Target, nuclease SbcCD subunit D from Staphylococcus aureus: MKIIHTADWHLGKILNGKQLLEDQAYILDMFVEKMKEEEPDIIVIAGDLYDTTYPSKDAIMLLEQAIGKLNLELRIPIIMISGNHDGKERLNYGASWFEHNQLFIRTDFTSINSPIEINGVNFYTLPYATVSEMKHYFEDDTIETHQQGITRCIETIAPEIDEDAVNILISHLTVQGGKTSDSERPLTIGTVESVQKGVFDIFDYVMLGHLHHPFSIEDDKIKYSGSLLQYSFSESWSS

Starting design, a 77-residue minibinder: MTLLERRVKKAAQLVKEYRGLSDETIEKVKNFVLHVEQDKSIPVAELIEKYNLTFEDKHDANAVFFMLFFGPHLVDQ

Computed backbone of the complex, before any changes:
């Protein structure tokens, strides 16, 4: 199975008072041409599609145009996660329509309970969620860190996971490497939204967005899409 | 008009400017969406057939549903 992992498109970015949408449209056209050549089995977009939580109509339509070319014209399955604050009451009809064409848009962290199966591979989606959102959902005041909340999310699917299948997590979060042999405690250092690698041991691969360096973590199964793709969309066209 | 009806109308109007949707298509989409929200137990495929909601160009459907999904904040209050 060939999987293209991308993230962090930041559509609608403004630099020095100038919108970059025209430059981003050009880059997206080149990405579409690259996907024609690569013929992947699936594209994974691991978050930060828009530059703001309130994208303009033009940014929304640019995303729709790119996805229409990739998913409808090239017939490539797409799994997309995003962190939209206004999406808690999702309109189920839109999701159902998209999924008829194998376009899967997941914006709620509880979507991890509803994995997507493509060609015998199980894709679990864990879009960004705050500690407060996870604490409220689980009704558990002991959840005080991102680590704790993510652990609870993974624990809910652990009994149902098929260990004989390939299981992949798609998420948008910061992974922190394990502590050295010194006795530093995670709670005293975990003041940011970082999560230790060990919580992902149940998965065969982890595909992440958020950090723009492809070498932000050195691991055989946990990957960020990398700054190369992000530089193609956000920095290469800033001038 | 309900908030949902305004979102559907606004999304369809924006897509009409973008892709040229007819007023008849806008009304079909509106009625379909309202029915889906009214009774979530009905399979969406049955409602697509009930409202004769077909798009010869799938890009029109995608554009409408993308705007409904990502653009709820674009509704005039």
């Amino acid at each position: 199975m060939k999987i293209i992992h991308t993230a962090d498109w930041h559509l609608g970015k403004i630099l020095n008072g100038k919108q970059l949408l025209e430059d981003q449209a050009y880059i997206l056209d080149m990405f579409v041409e690259k996907m024609k050549e690569e013929e992947p089995d699936i594209i994974v977009i691991a978050g930060d599609l828009y530059d703001t939580t309130y994208p303009s109509k033009d940014a929304i339509m640019l995303l729709e145009q790119a996805i229409g070319k990739l998913n409808l014209e090239l017939r490539i399955p797409i799994i997309m996660i995003s962190g939209n604050h206004d999406g808690k009451e999702r309109l189920n009809y839109g999701a159902s329509w998209f999924e008829h064409n194998q376009l899967f848009i997941r914006t709620d962290f509880t979507s991890i309970n509803s994995p997507i199966e493509i060609n015998g591979v199980n894709f679990y989606t864990l879009p960004y969620a705050t500690v407060s959102e996870m604490k409220h959902y689980f009704e558990d005041d002991t959840i005080e860190t991102h680590q704790q909340g993510i652990t609870r999310c993974i624990e809910t699917i652990a009994p149902e996971i098929d260990e004989d299948a390939v299981n992949i997590l798609i998420s948008h979060l910061t992974v922190q490497g394990g502590k050295t042999s010194d006795s530093e405690r995670p709670l005293t250092i975990g003041t940011v939204e970082s999560v230790q690698k060990g919580v992902f041991d149940i998965f065969d691969y982890v595909m992440l967005g958020h950090l723009h360096h492809p070498f932000s973590i050195e691991d055989d199964k946990i990957k960020y899409s990398g700054s190369l793709l992000q530089y193609s969309f956000s920095e290469s066209w800033s001038s | 008009m309900t908030l949902l009806e305004r979102r559907v109308k606004k999304a369809a109007q924006l897509v009409k400017e973008y892709r040229g949707l007819s007023d008849e298509t806008i009304e079909k989409v509106k009625n379909f969406v309202l029915h889906v929200e009214q009774d979530k137990s009905i399979p969406v495929a049955e409602l697509i057939e009930k409202y004769n909601l077909t798009f010869e160009d799938k890009h029109d459907a995608n554009a409408v549903f993308f705007m409904l999904f990502f653009g709820p904040h674009l509704v005039d209050q």

The target site combines nonpolar residues such as Ile60, Met61 and Leu63, the aromatics Tyr93, Trp97 and Phe98, and charged residues including Glu64 and Arg90. The binder meets it mainly through helix 4. All structures and outcomes here are computed predictions, untested by experiment. Each mutant is made from and compared with the template, the best design so far.

Rate Glu37Leu: does it help, hurt, or make no difference?

Result: It is predicted to hurt. Glu37, in binder helix 2, lies against target Tyr93, whereas leucine finds no steady contact. The binder shifts, and its Phe32 and Val33 also leave that tyrosine. In this template, the glutamate may help position helix 2.

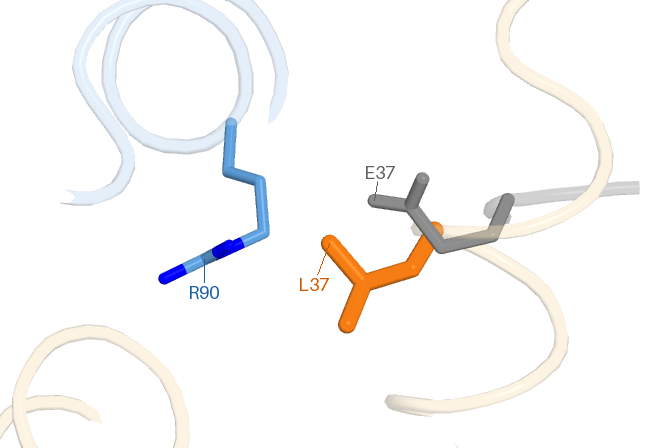
Glu37Leu near target Arg90, with the old binder overlaid on the new pose, the old side chain gray, the new one orange and target residues blue. The close-ups each come from a single predicted structure, whose polar contacts are dashed; the text goes by what most predictions agree on, which may be fewer bonds.

How would binding shift if the binder took on Asn62Gln?

Result: It is predicted to strengthen greatly, and this mutant becomes the template. Asn62, in helix 4, touches target Glu64 and Leu72. Glutamine keeps the leucine contact and hydrogen-bonds to Glu64, probably because its extra methylene brings the amide within reach. Binder helix 1 also gains contacts, Leu4 and Arg7 with target Tyr93 and Val15 with target Met61, although its Tyr18 lets go of target Gln65.

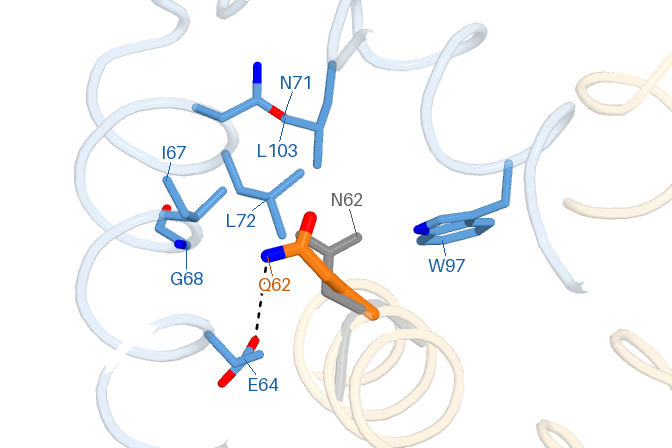
Asn62Gln among target Glu64, Leu72 and Trp97.

Which direction does affinity move with Phe70Leu?

Result: Sharply downward, by prediction. Phe70, in helix 4, nestles among target Tyr50, Ile60, Leu63 and Ile105. Leucine keeps the first two and picks up target Pro55, but loses the others, suggesting it is too small for this hydrophobic pocket.

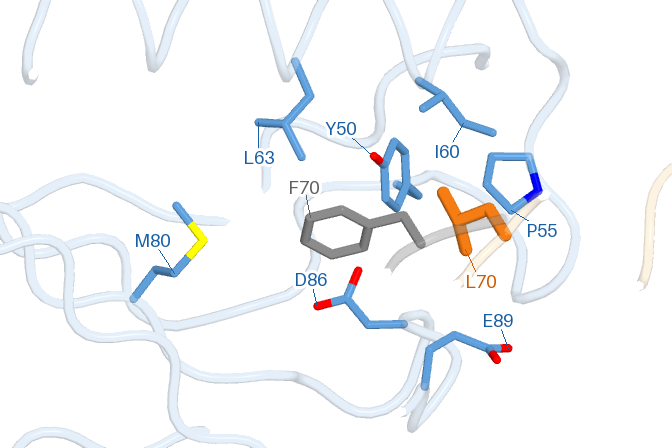
Phe70Leu with target Tyr50, Pro55, Ile60 and Leu63.

Would one anticipate that Phe65Asp binds less well than the template?

Result: Yes, far weaker binding is predicted. Phe65, in helix 4, rests against target Tyr93, Gly94, Trp97 and Phe98. With aspartate, the binder cannot be placed reliably. The likely cause is lost aromatic packing, together with the cost of burying a charge.

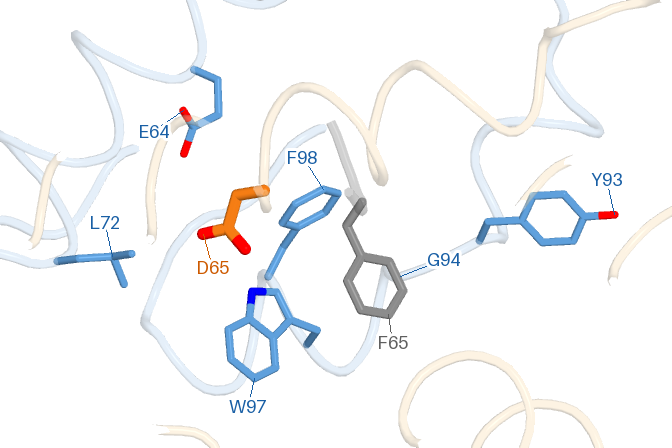
Phe65Asp overlaid on the template's pose, with target Tyr93, Trp97 and Phe98.

Should Gly71Met be considered a gain-of-binding mutant?

Result: No, it loses much of the predicted binding. Gly71, in helix 4, only grazes target Ile60. Methionine contacts target Tyr93 in a shifted pose, while binder Leu4 and Arg7 lose their hold on that ring. The original arrangement may have no room for a long side chain here.

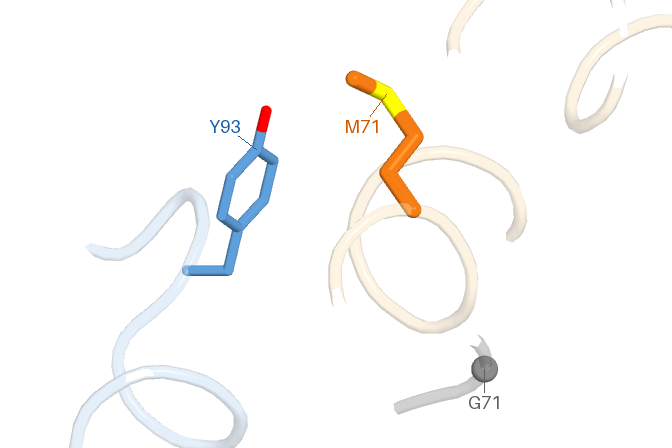
Gly71Met with target Tyr93, the old binder overlaid on the new pose.

How would Pro72Gly change the binder's engagement with the target?

Result: It strengthens modelled engagement and joins Asn62Gln in the template. Pro72, in helix 4, leans on target Arg90, while glycine just brushes target Leu91. Elsewhere, binder Arg7 gains packing with target Leu91 and Tyr93, and binder Arg19 with target Met61, though polar links to target Lys57 and Asp58 go. Removing the rigid proline may let the binder settle more favorably.

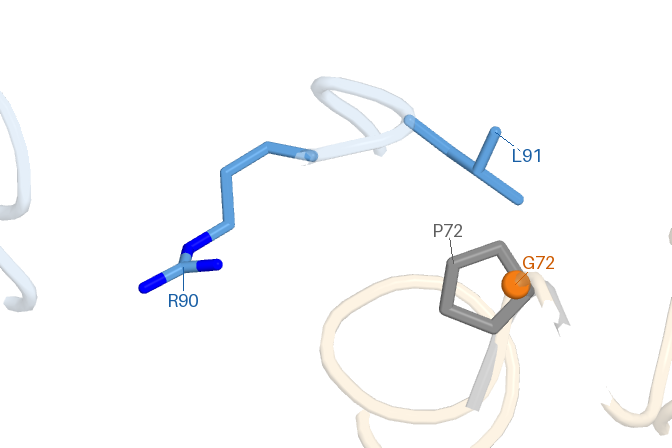
Pro72Gly beside target Arg90 and Leu91.

Rate His73Met: helpful, harmful, or neutral?

Result: Very harmful to predicted binding. His73, in helix 4, contacts target Tyr54 and Pro55 and hydrogen-bonds to the latter's backbone. Methionine instead meets target Ile60, its backbone bonds to target Arg90, and the pose moves. Histidine's polar ring seems to fix this end of the helix in a way methionine cannot.

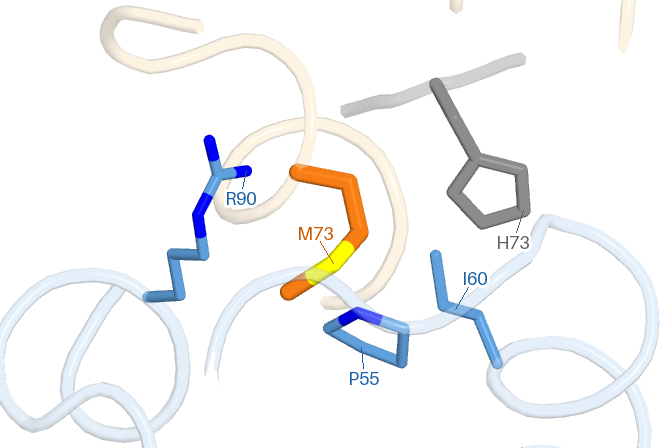
His73Met with target Pro55, Ile60 and Arg90, the old binder overlaid on the new pose.

How would binding shift with Tyr18Asn?

Result: It is expected to stay about the same, so the template stands. Tyr18, in helix 1, lies across target Lys57, Asp58 and Met61. Asparagine keeps the methionine contact and hydrogen-bonds to Asp58, while binder Glu17 gains a salt bridge to target Lys57. These polar links may offset the lost ring.

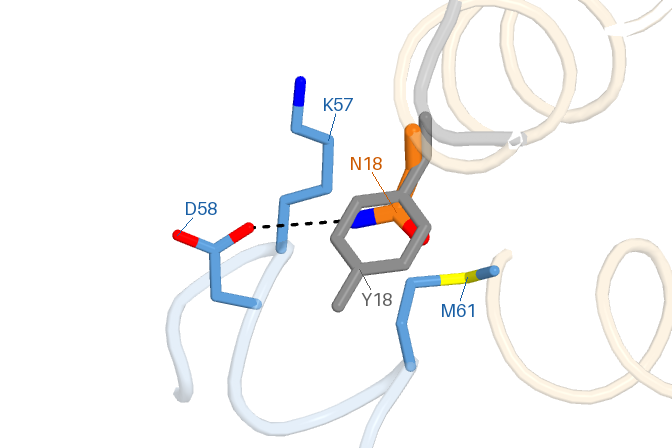
Tyr18Asn with target Lys57, Asp58 and Met61.

Which way does affinity move with Arg19Leu?

Result: Predicted affinity falls steeply. Arg19, in helix 1, runs along target Met61 and forms a salt bridge with target Glu64. The mutant has no dependable docking position, plausibly because leucine offers nonpolar surface but cannot pair with the charge.

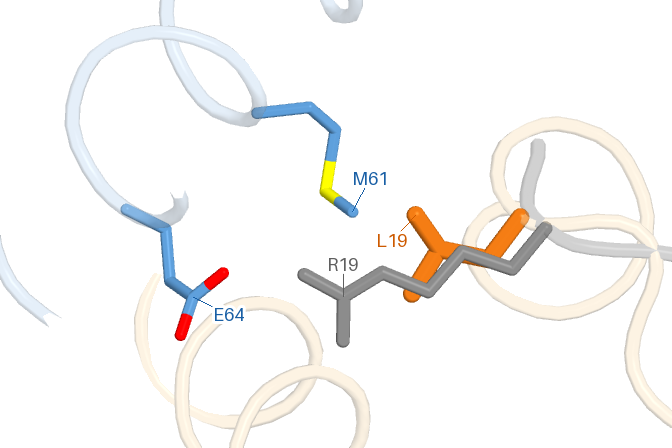
Arg19Leu overlaid on the template's pose, with target Met61 and Glu64.

Would one anticipate weaker binding from Leu4Met?

Result: No, comparable binding is predicted, and Leu4 stays. Both side chains reach from helix 1 to target Tyr93, so either of these similarly sized nonpolar groups appears adequate to cover the ring.

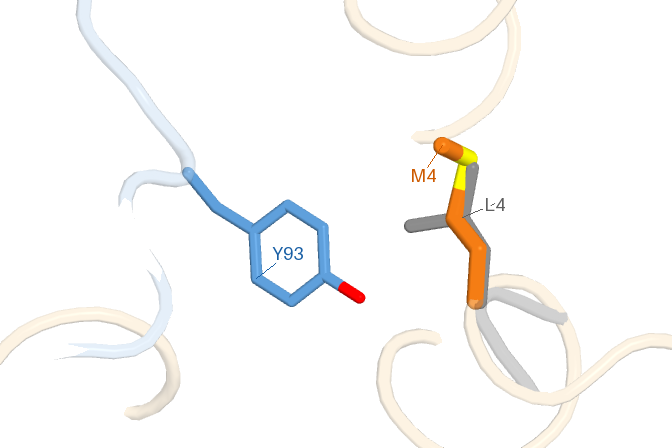
Leu4Met beside target Tyr93.

Does Phe69Tyr count as a gain-of-binding mutation?

Result: No, it is computed to be neutral and is not kept. Phe69, in helix 4, contacts target Arg90, Phe98, Ile105 and Thr107. Tyrosine retains all but Thr107, suggesting that the shared ring does the work and the hydroxyl adds little.

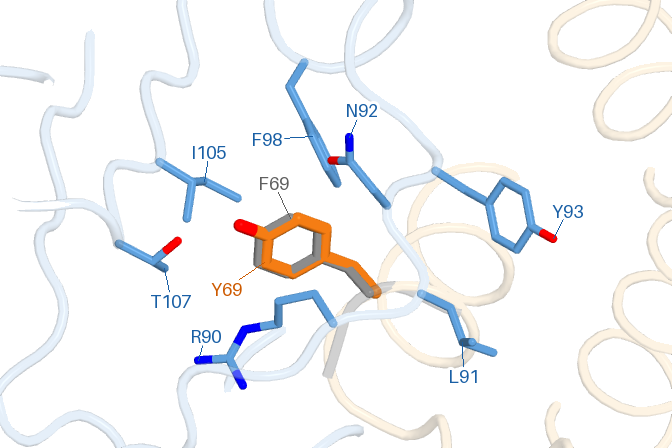
Phe69Tyr among target Arg90, Phe98, Ile105 and Thr107.

How would Glu37Leu change engagement in the current template?

Result: It leaves predicted engagement about unchanged, and Glu37 stays. The glutamate now touches target Tyr93 and hydrogen-bonds to the backbone of target Gly94. Leucine gives up the bond but this time keeps the tyrosine contact. The same mutation hurt the starting design, so the contacts acquired since may make the pose less dependent on this position.

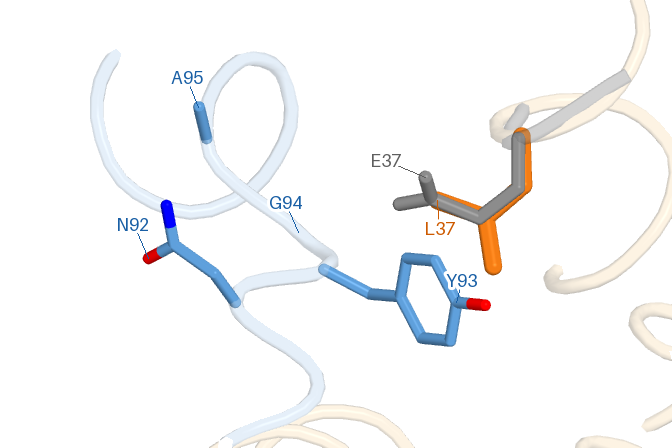
Glu37Leu near target Tyr93 and Gly94.

Rate Phe70Trp: does it help, hurt, or do neither?

Result: Neither, by prediction, so Phe70 remains. In this template it contacts target Leu49, Tyr50, Ile60, Leu63 and Ile105. Tryptophan preserves them all and adds target Arg90. Taken with the leucine mutant, this suggests the pocket needs a large ring but does not reward further bulk.

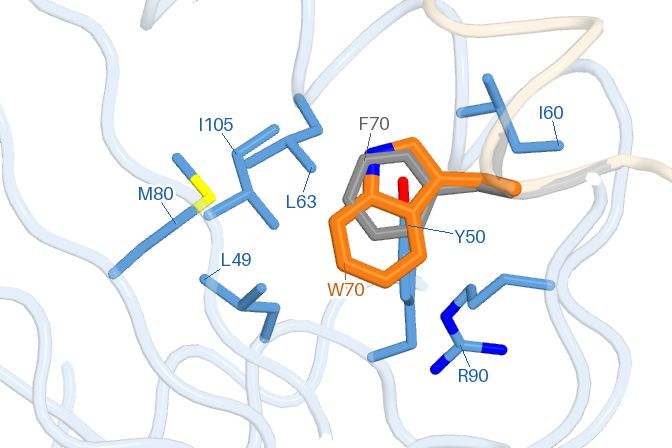
Phe70Trp with target Leu49, Tyr50, Ile60, Leu63, Arg90 and Ile105.

How would binding shift if the binder carried Val36Asp?

Result: It is predicted to weaken severely. Val36, in helix 2, scarcely reaches target Ser96, yet the mutant cannot be docked with confidence. Target contacts do not explain this. Aspartate, charged and a poor helix former, may disturb the binder's own fold.

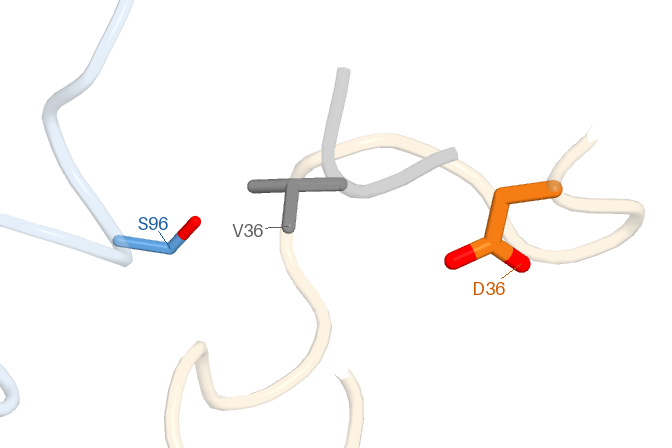
Val36Asp overlaid on the template's pose, with target Ser96.

In which direction does Phe55His move affinity?

Result: Modelled affinity stays roughly put, as does the template. Phe55, in helix 4, sits against target Glu73, which histidine only skims. That contact apparently contributes little.

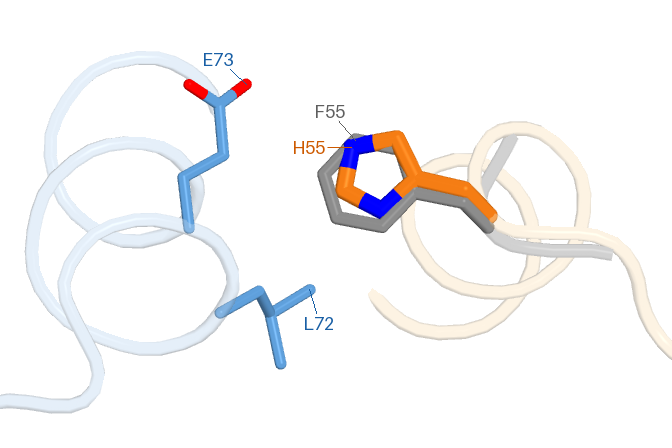
Phe55His near target Leu72 and Glu73.

Would one expect Lys58Met to bind less well than the template?

Result: No, similar binding is expected, and the mutation is not adopted. Both residues lie against target Trp97 from helix 4, which suggests the contact relies on lysine's hydrocarbon stretch more than its charge.

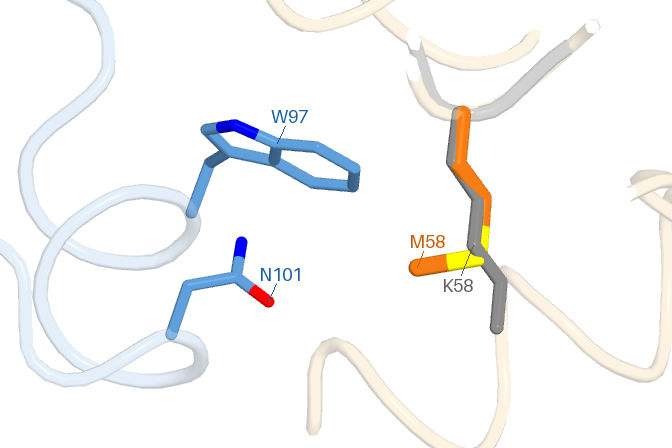
Lys58Met with target Trp97 and Asn101.

The best design overall carries Asn62Gln and Pro72Gly. Its interface is confidently modelled, and it is predicted to bind far better than the starting design.

Final sequence: MTLLERRVKKAAQLVKEYRGLSDETIEKVKNFVLHVEQDKSIPVAELIEKYNLTFEDKHDAQAVFFMLFFGGHLVDQ

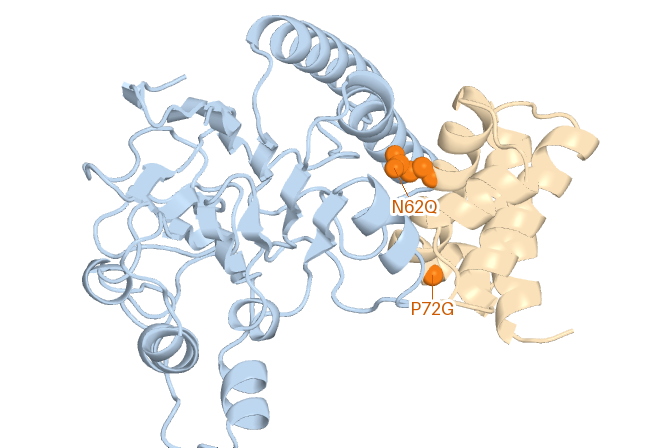
The final complex, with the target pale blue, the binder pale orange, and Asn62Gln and Pro72Gly as orange spheres.

Against this target, the predictions favor an aromatic face on binder helix 4: Phe65 against target Trp97 and Phe98, phenylalanine or tyrosine at 69, and phenylalanine or tryptophan at 70 to reach target Leu63 and Ile105. Binder Phe66 shares that face but is untested. Around it they favor well-placed polar groups, with binder Gln62 and Arg19 both engaging target Glu64, and binder His73 bonding to the backbone of target Pro55. Glycine is preferred over methionine at binder position 71 and over proline at 72.

Binder positions 4, 18, 55 and 58 tolerate the replacements tried, while 37 does so only in the improved template. The predictions argue against aspartate at 36 or 65, shrinking 70 to leucine, and trading the polar side chains at 19 or 73 for nonpolar ones.